Mutating a nanobody against an archaeal SRP19 protein

Target, the signal recognition particle 19 kDa protein of a Candidatus Bathyarchaeota archaeon: MRRRDEIVLWPAYFDLTKTRSQGRRVPKKLAKANPSVDDIAKALQSLNVPHRIVPDAAYPRIPYERKGMILVKKVMPKNKFIKEVAAKIESSRSISGARKT

Starting nanobody (VHH): QVQLQESGGGLVQAGGSLRLSCAASGRTDGIDIMGWFRQAPGTEREFVAAINWKYGSTYYADSVKGRFTISIDKAKNTVYLQMNSLKPEDTAVYYCAAVARVSGDDYDVYWGQGTQVTVSS

This is the structural model for those sequences.
């Protein structure tokens, strides 16, 4: 019996330093340099989306980079979901950056 | 579609060992990562271990590092979880997972039905 649909979010999807052929799935204006699974997880938590972190997993297109991956419940069409998560990562990083006291 | 069948669960005393198996069938050519998750009653399903199918690199949750070992047999499309030094807190349903490419950079997750592991004190 299969479980409910879950999808994978890779940090490369959101990474400003990656080309689309290297796995970036959002426009550069929505991307961040060197996003982490923690950045993505914080965004998903703010969206109230259940997720699970798999640390150190290597994105198959870049097997030497062990940035992890996130398993997440599919709550909307994937392309829209990726863009919503990207927007929240930018917001969350701005909030985290504001802790520069 | 990928179908996953777990086996090897059971009852074991604390300090003991158990080996789980998960055989993949169906459209297995797109599988890039296989792994294990576990869920105790009243908790969220948590990551245990994973292995990259092509390169063999392994990943573990901190709670199992040094005690559990994940491995593969590519000829049998099978992933194994060797669980040593088992503790009562390892008691859970263990789920096999496969992360498979379906199109472009899209990956879907496939789950097995789970196998119960019970560690008695």
């Amino acid at each position: 019996m299969r479980r409910r649909d879950e999808i994978v979010l890779w940090p490369a999807y959101f990474d400003l330093t990656k080309t689309r052929s290297q796995g970036r799935r959002v426009p550069k204006k929505l991307a961040k340099a060197n996003p982490s699974v923690d950045d993505i997880a914080k965004a998903l938590q703010s969206l109230n989306v259940p997720h699970r972190i798999v640390p150190d997993a290597a994105y198959p297109r870049i097997p030497y980079e062990r940035k992890g991956m996130i398993l997440v419940k599919k709550v909307m069409p994937k392309n829209k979901f990726i863009k919503e998560v990207a927007a929240k990562i930018e917001s969350s990083r701005s909030i985290s950056g504001a802790r520069k006291t | 579609q990928v179908q996953l069948q777990e086996s090897g669960g059971g009852l074991v005393q604390a300090g003991g060992s158990l080996r789980l198996s998960c055989a993949a069938s169906g459209r297995t050519d797109g599988i890039d990562i296989m792994g294990w998750f576990r869920q105790a009653p009243g908790t969220e399903r948590e990551f245990v271990a994973a292995i990259n199918w092509k390169y063999g690199s392994t990943y573990y949750a901190d709670s199992v590092k040094g005690r559990f070992t994940i491995s593969i047999d590519k000829a049998k499309n099978t992933v194994y979880l060797q669980m040593n030094s088992l503790k009562p807190e390892d008691t859970a349903v263990y789920y096999c997972a496969a992360v498979a490419r379906v199109s472009g950079d899209d990956y879907d997750v496939y789950w097995g039905q789970g196998t119960q592991v019970t560690v008695s004190s």

The site combined target strand residues (E6 to V8, R52 to V54, M69, L71), loop residues (including W10, R25, P55 to R61 and R66), and Y13 and K78 in helices. Numbering runs sequentially along each chain, without an antibody scheme. All structures and binding outcomes here were predicted by computer, and none was measured. Each mutant was built from, and compared with, the best design so far, called the incumbent. Mutations always refer to the nanobody.

1. D106->K in CDR3 was predicted to weaken binding. The aspartate had formed salt bridges with target R25 and K78, whereas the lysine mutant could not be placed reliably on the target. A positive charge facing two other positive charges was the likely problem.

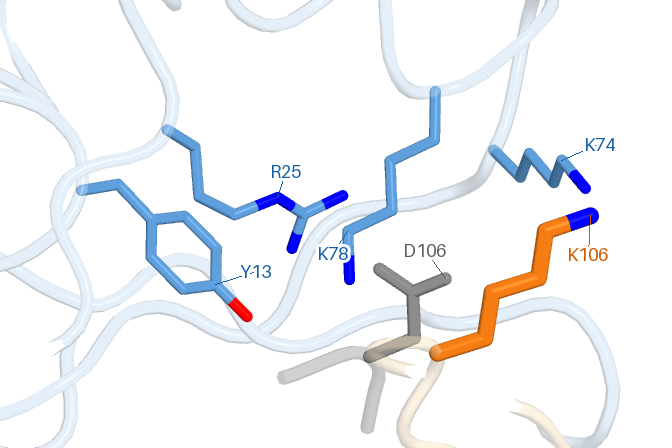
D106->K near target Y13, R25, K74 and K78, with the old side chain in gray, the new one in orange and target residues in blue. These views use one predicted model apiece and draw its polar contacts as dashes; only those that persist from model to model count as bonds in the text.

2. With G104->T in CDR3, predicted affinity fell. The glycine had only grazed target R61, and the mutant had no dependable pose. So small a contact did not explain the loss, though a beta-branched residue may have suited the loop's shape poorly.

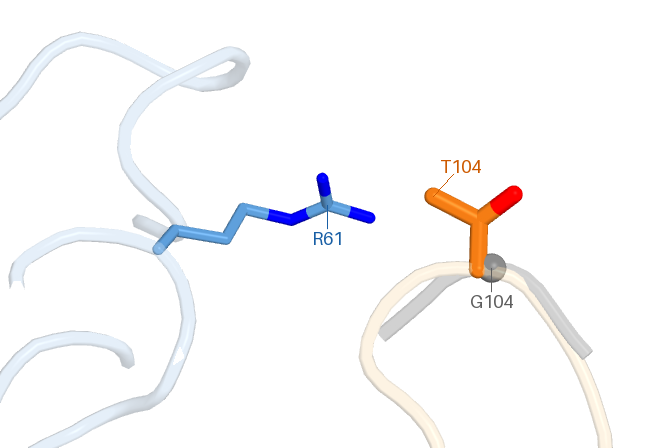
G104->T beside target R61.

3. D32->Y in CDR1, with S103->G and Y110->R in CDR3, raised predicted affinity greatly, and this mutant became the incumbent. D32 had rested against target P60 alone. The tyrosine kept that contact, added packing on target W10 and hydrogen bonded to the backbone of target A58, a plausible fit for a ring with a polar tip. Position 103 had no lasting contact before or after. Y110 had none either, but R110 lay against target R2 and R4 despite their like charge. The tyrosine offered the simplest explanation, although no mutation was tested alone.

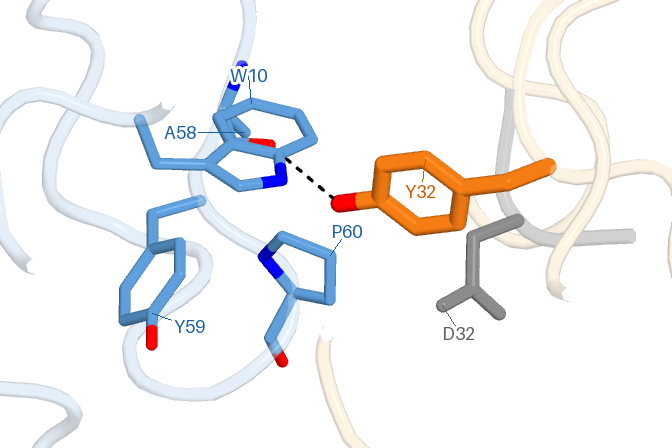
D32->Y among target W10, A58, Y59 and P60.

4. Y107->I and D108->Y, both in CDR3, were computed to be very unfavorable. Y107 had paired its backbone with target V8 and packed on target V8, W10 and P60, while D108 just brushed target E6 and I7. No convincing complex remained. Isoleucine probably could not cover the ring's surface, but the added bulk at 108 may also have mattered.

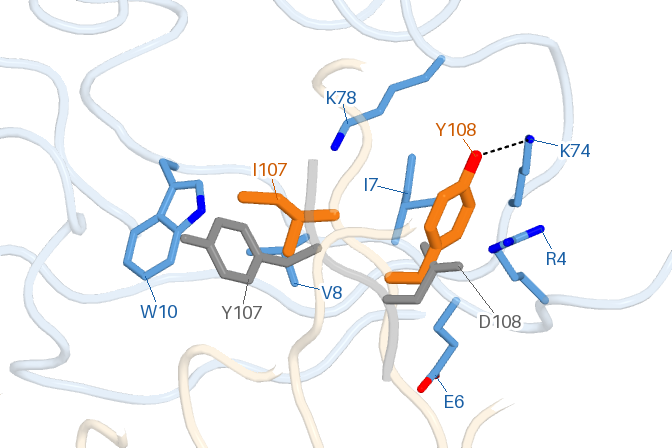
Y107->I and D108->Y with target R4, E6, I7, V8, W10, K74 and K78.

5. Predicted affinity dropped sharply with V99->I, D105->M and D108->S in CDR3, and the pose became uncertain. V99 had sat on target M69, and D108 contributed little contact. D105 had made a salt bridge with target R61, a hydrogen bond to target Y59 and a backbone hydrogen bond to target Y13. Methionine lacks the carboxylate, making it the leading suspect of the three.

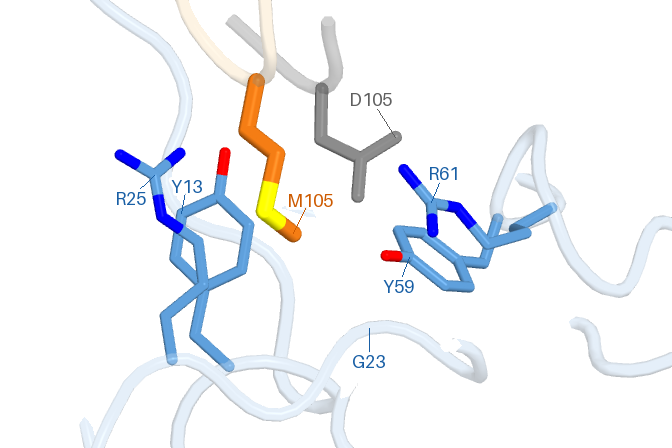
D105->M laid onto the incumbent's pose, near target Y13, G23, R25, Y59 and R61.

6. Combining Y59->H in CDR2 with D106->S and R110->K in CDR3 was predicted to weaken binding severely. Nanobody Y59 had packed on target D56, A57 and R66, D106 had bridged target R25 and K78, and R110 had lain along target R2 and R4. The mutant had no reliable placement. Losing the acid at 106 fitted mutant 1, though the smaller ring at 59 or the lysine could have shared the blame.

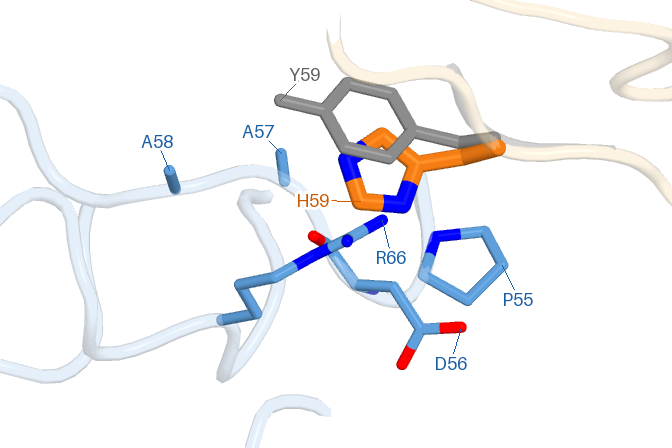
Y59->H laid onto the incumbent's pose, near target P55, D56, A57, A58 and R66.

7. For V109->M with R110->Q in CDR3, predicted affinity fell steeply. V109 had paired its backbone with target E6 and packed on target E6 and L71, and the model no longer settled on a pose. Valine favors strand geometry, which a long, flexible methionine may have supported less well. Removing the like charge near target R2 and R4 did not rescue the pair.

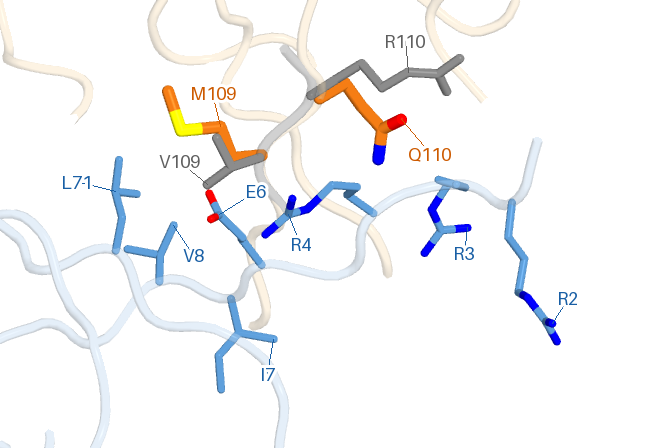
V109->M and R110->Q with target R2, R3, R4, E6, I7, V8 and L71.

8. N52->E in CDR2 was predicted to strengthen binding and gave a new incumbent. The asparagine had no consistent target contact, but the longer, charged glutamate made a salt bridge with target R66. Nanobody S57 and Y59 also gained hydrogen bonds to that arginine, while nanobody Y55 lost its packing on target P63. As a lone mutation, it could take the credit, probably for giving R66 a charge partner.

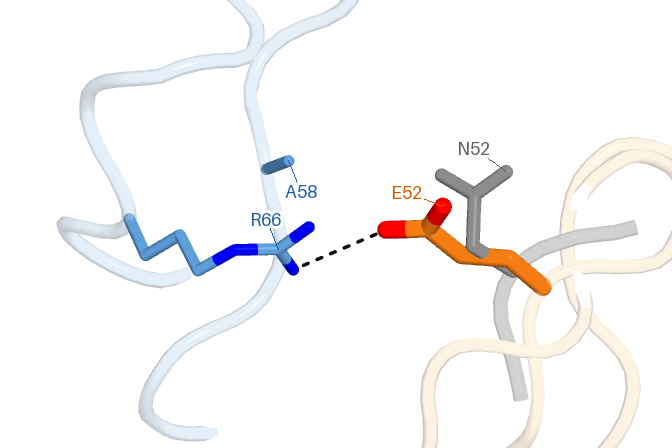
N52->E near target A58 and R66.

9. E52->W in CDR2 plus V109->L in CDR3 was computed to be strongly unfavorable, and no trustworthy pose emerged. Tryptophan could not keep the salt bridge to target R66. Leucine, like methionine before it, replaced the compact valine against target E6 and L71 with something longer. Either could have been responsible.

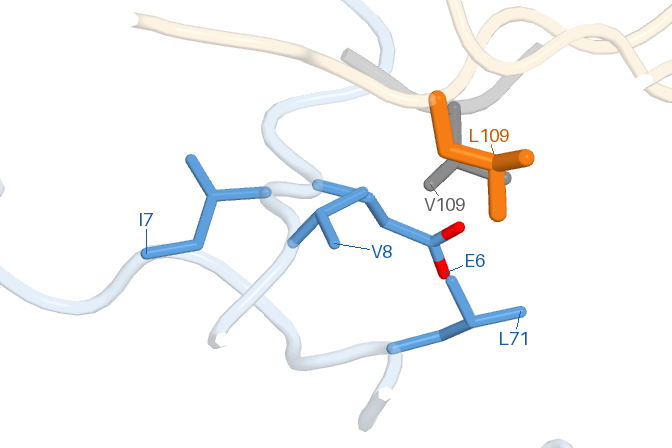
V109->L beside target E6, I7, V8 and L71.

10. D105->G, Y107->K and D108->N in CDR3 caused a large fall in predicted affinity. D105 by now had salt bridges to both target R25 and R61, Y107 covered target V8, W10 and P60, and D108 remained peripheral. The mutant lacked a credible pose, plausibly because it lost an acid and an aromatic anchor together.

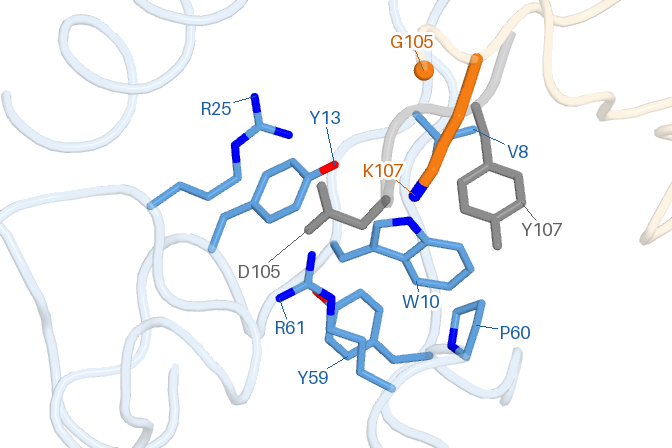
Y107->K and D105->G laid onto the incumbent's pose, with target V8, W10, Y13, R25, Y59, P60 and R61.

11. With G104->P and D108->N in CDR3, predicted affinity rose, and both were carried forward. Proline lightly touched target R61, where the incumbent's glycine had no stable contact, and N108 skimmed target E6 and I7 as the aspartate had. Nanobody D105 gained a backbone hydrogen bond to target R25, while D106 lost packing on target K78 but kept its salt bridges. Proline may have stiffened the loop in a shape that threonine did not favor, or asparagine may have eased repulsion from target E6. The two effects were not separated.

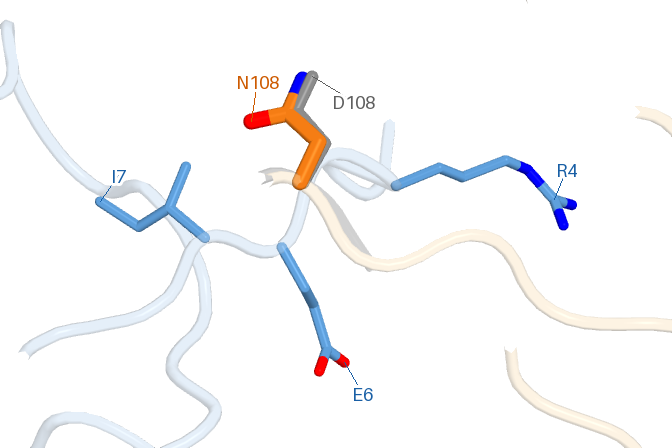
D108->N near target R4, E6 and I7.

12. I33->L in CDR1 and K54->R in CDR2 left predicted affinity essentially unchanged, so the incumbent stayed. Leucine packed on target M69 as isoleucine had, and neither basic residue at 54 held a target contact.

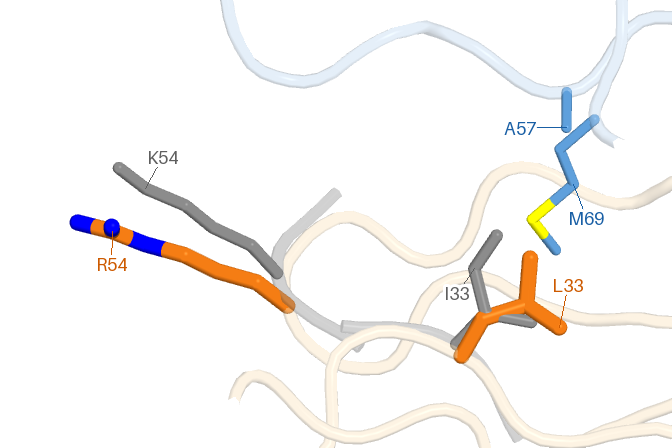
I33->L and K54->R, shown with target A57 and M69.

13. G30->S and I33->L in CDR1, with V102->T in CDR3, were computed to be about neutral and were not kept. Positions 30 and 102 made no persistent contact in either form. L33 again rested on target M69, suggesting that either aliphatic side chain would serve, and nanobody Y59 picked up packing on target R66 without evident benefit.

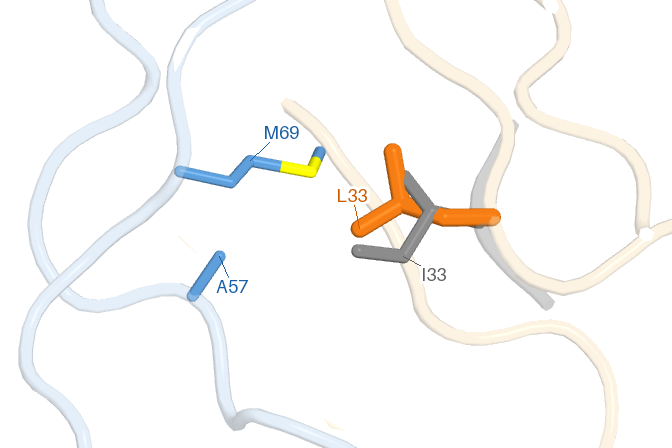
I33->L beside target A57 and M69.

14. K54->R alone was predicted to weaken binding greatly. The lysine had no regular target contact, yet the mutant could not be positioned with confidence. The contacts did not explain this, and the same mutation had been tolerated in mutant 12, so it was a poor basis for a rule.

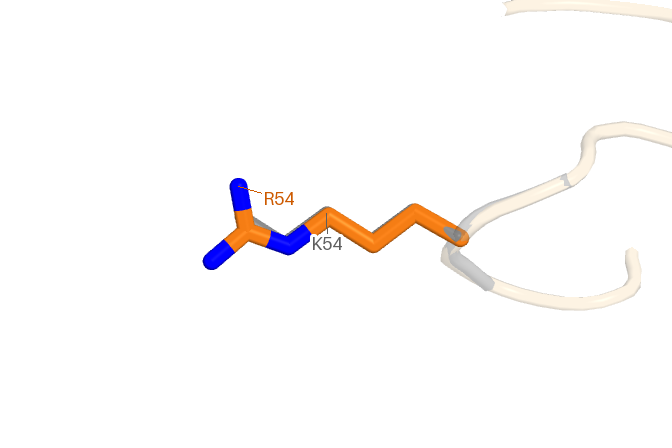
K54->R laid onto the incumbent's pose, with no target residue close enough to be drawn.

15. D106->R sent predicted affinity far down. The salt bridges to target R25 and K78 gave way to an uncertain pose. As with lysine, reversing the charge probably turned attraction into repulsion.

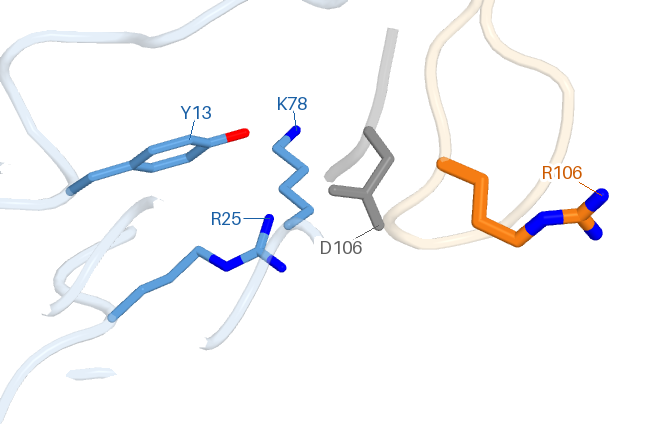
D106->R laid onto the incumbent's pose, near target Y13, R25 and K78.

16. Y32->M, Y59->W and D105->I, one in each CDR, were computed to be highly unfavorable, leaving no dependable complex. Y32 had engaged target W10, A58 and P60. Nanobody Y59 had packed on target D56 and A57 and hydrogen bonded to target R66, and D105 had bridged target R25 and R61. Each replacement removed a hydroxyl or carboxylate in use, so none could be singled out.

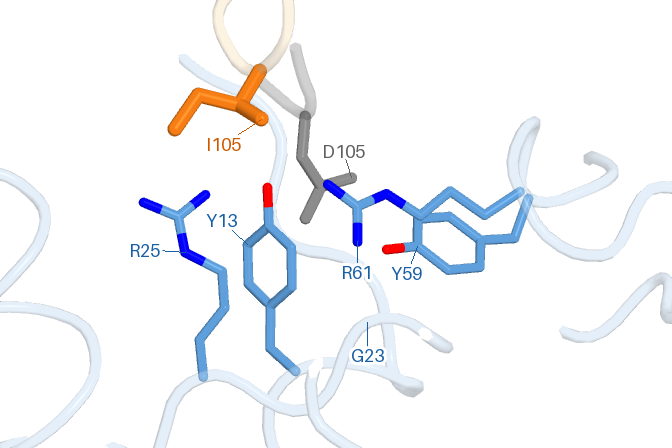
D105->I laid onto the incumbent's pose, near target Y13, G23, R25, Y59 and R61.

17. With D105->K and N108->E in CDR3, predicted affinity fell heavily and the placement was again unreliable. Lysine replaced an acid held by target R25 and R61, while glutamate restored negative charge where N108 had just reached target E6 and I7. Both could have been repulsive, though position 105 had far more contacts to lose.

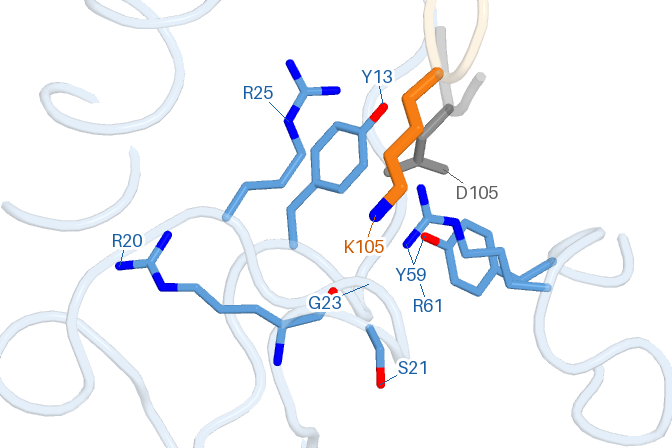
D105->K laid onto the incumbent's pose, with target Y13, R20, S21, G23, R25, Y59 and R61.

Mutant 11 was the best overall, with a confidently modelled interface and much higher predicted affinity than the start. It carried D32->Y, N52->E, S103->G, G104->P, D108->N and Y110->R.

Final sequence: QVQLQESGGGLVQAGGSLRLSCAASGRTDGIYIMGWFRQAPGTEREFVAAIEWKYGSTYYADSVKGRFTISIDKAKNTVYLQMNSLKPEDTAVYYCAAVARVGPDDYNVRWGQGTQVTVSS

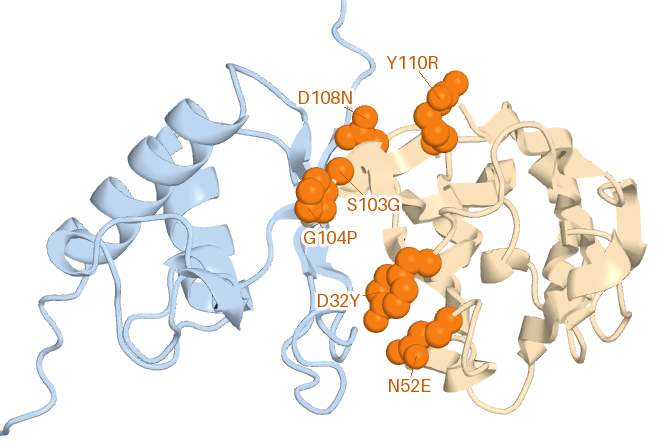
The final complex, with the target in pale blue, the nanobody in pale orange and side chains that differ from the start as orange spheres.

The predictions favored acids facing this target's basic residues: nanobody E52 for target R66, D105 for target R25 and R61, and D106 for target R25 and K78. The evidence was cleanest at 52 and 106, which were mutated alone. They also favored tyrosines at nanobody positions 32 and 107 against target W10 and P60, and at 59 against target D56, A57 and R66, along with a compact V109, although these were changed only in combinations. The backbones of Y107 and V109 paired with target V8 and E6.

Target M69 was covered by nanobody V99 and by either isoleucine or leucine at 33. Framework F37, R45, F47 and W111 packed on the target strands but were never varied. Proline at 104 and asparagine at 108 were favored as a pair. On these predictions, the things to avoid were positive charge at 105 or 106, loss of the acids or contact tyrosines, threonine at 104 and, more tentatively, longer side chains at 109.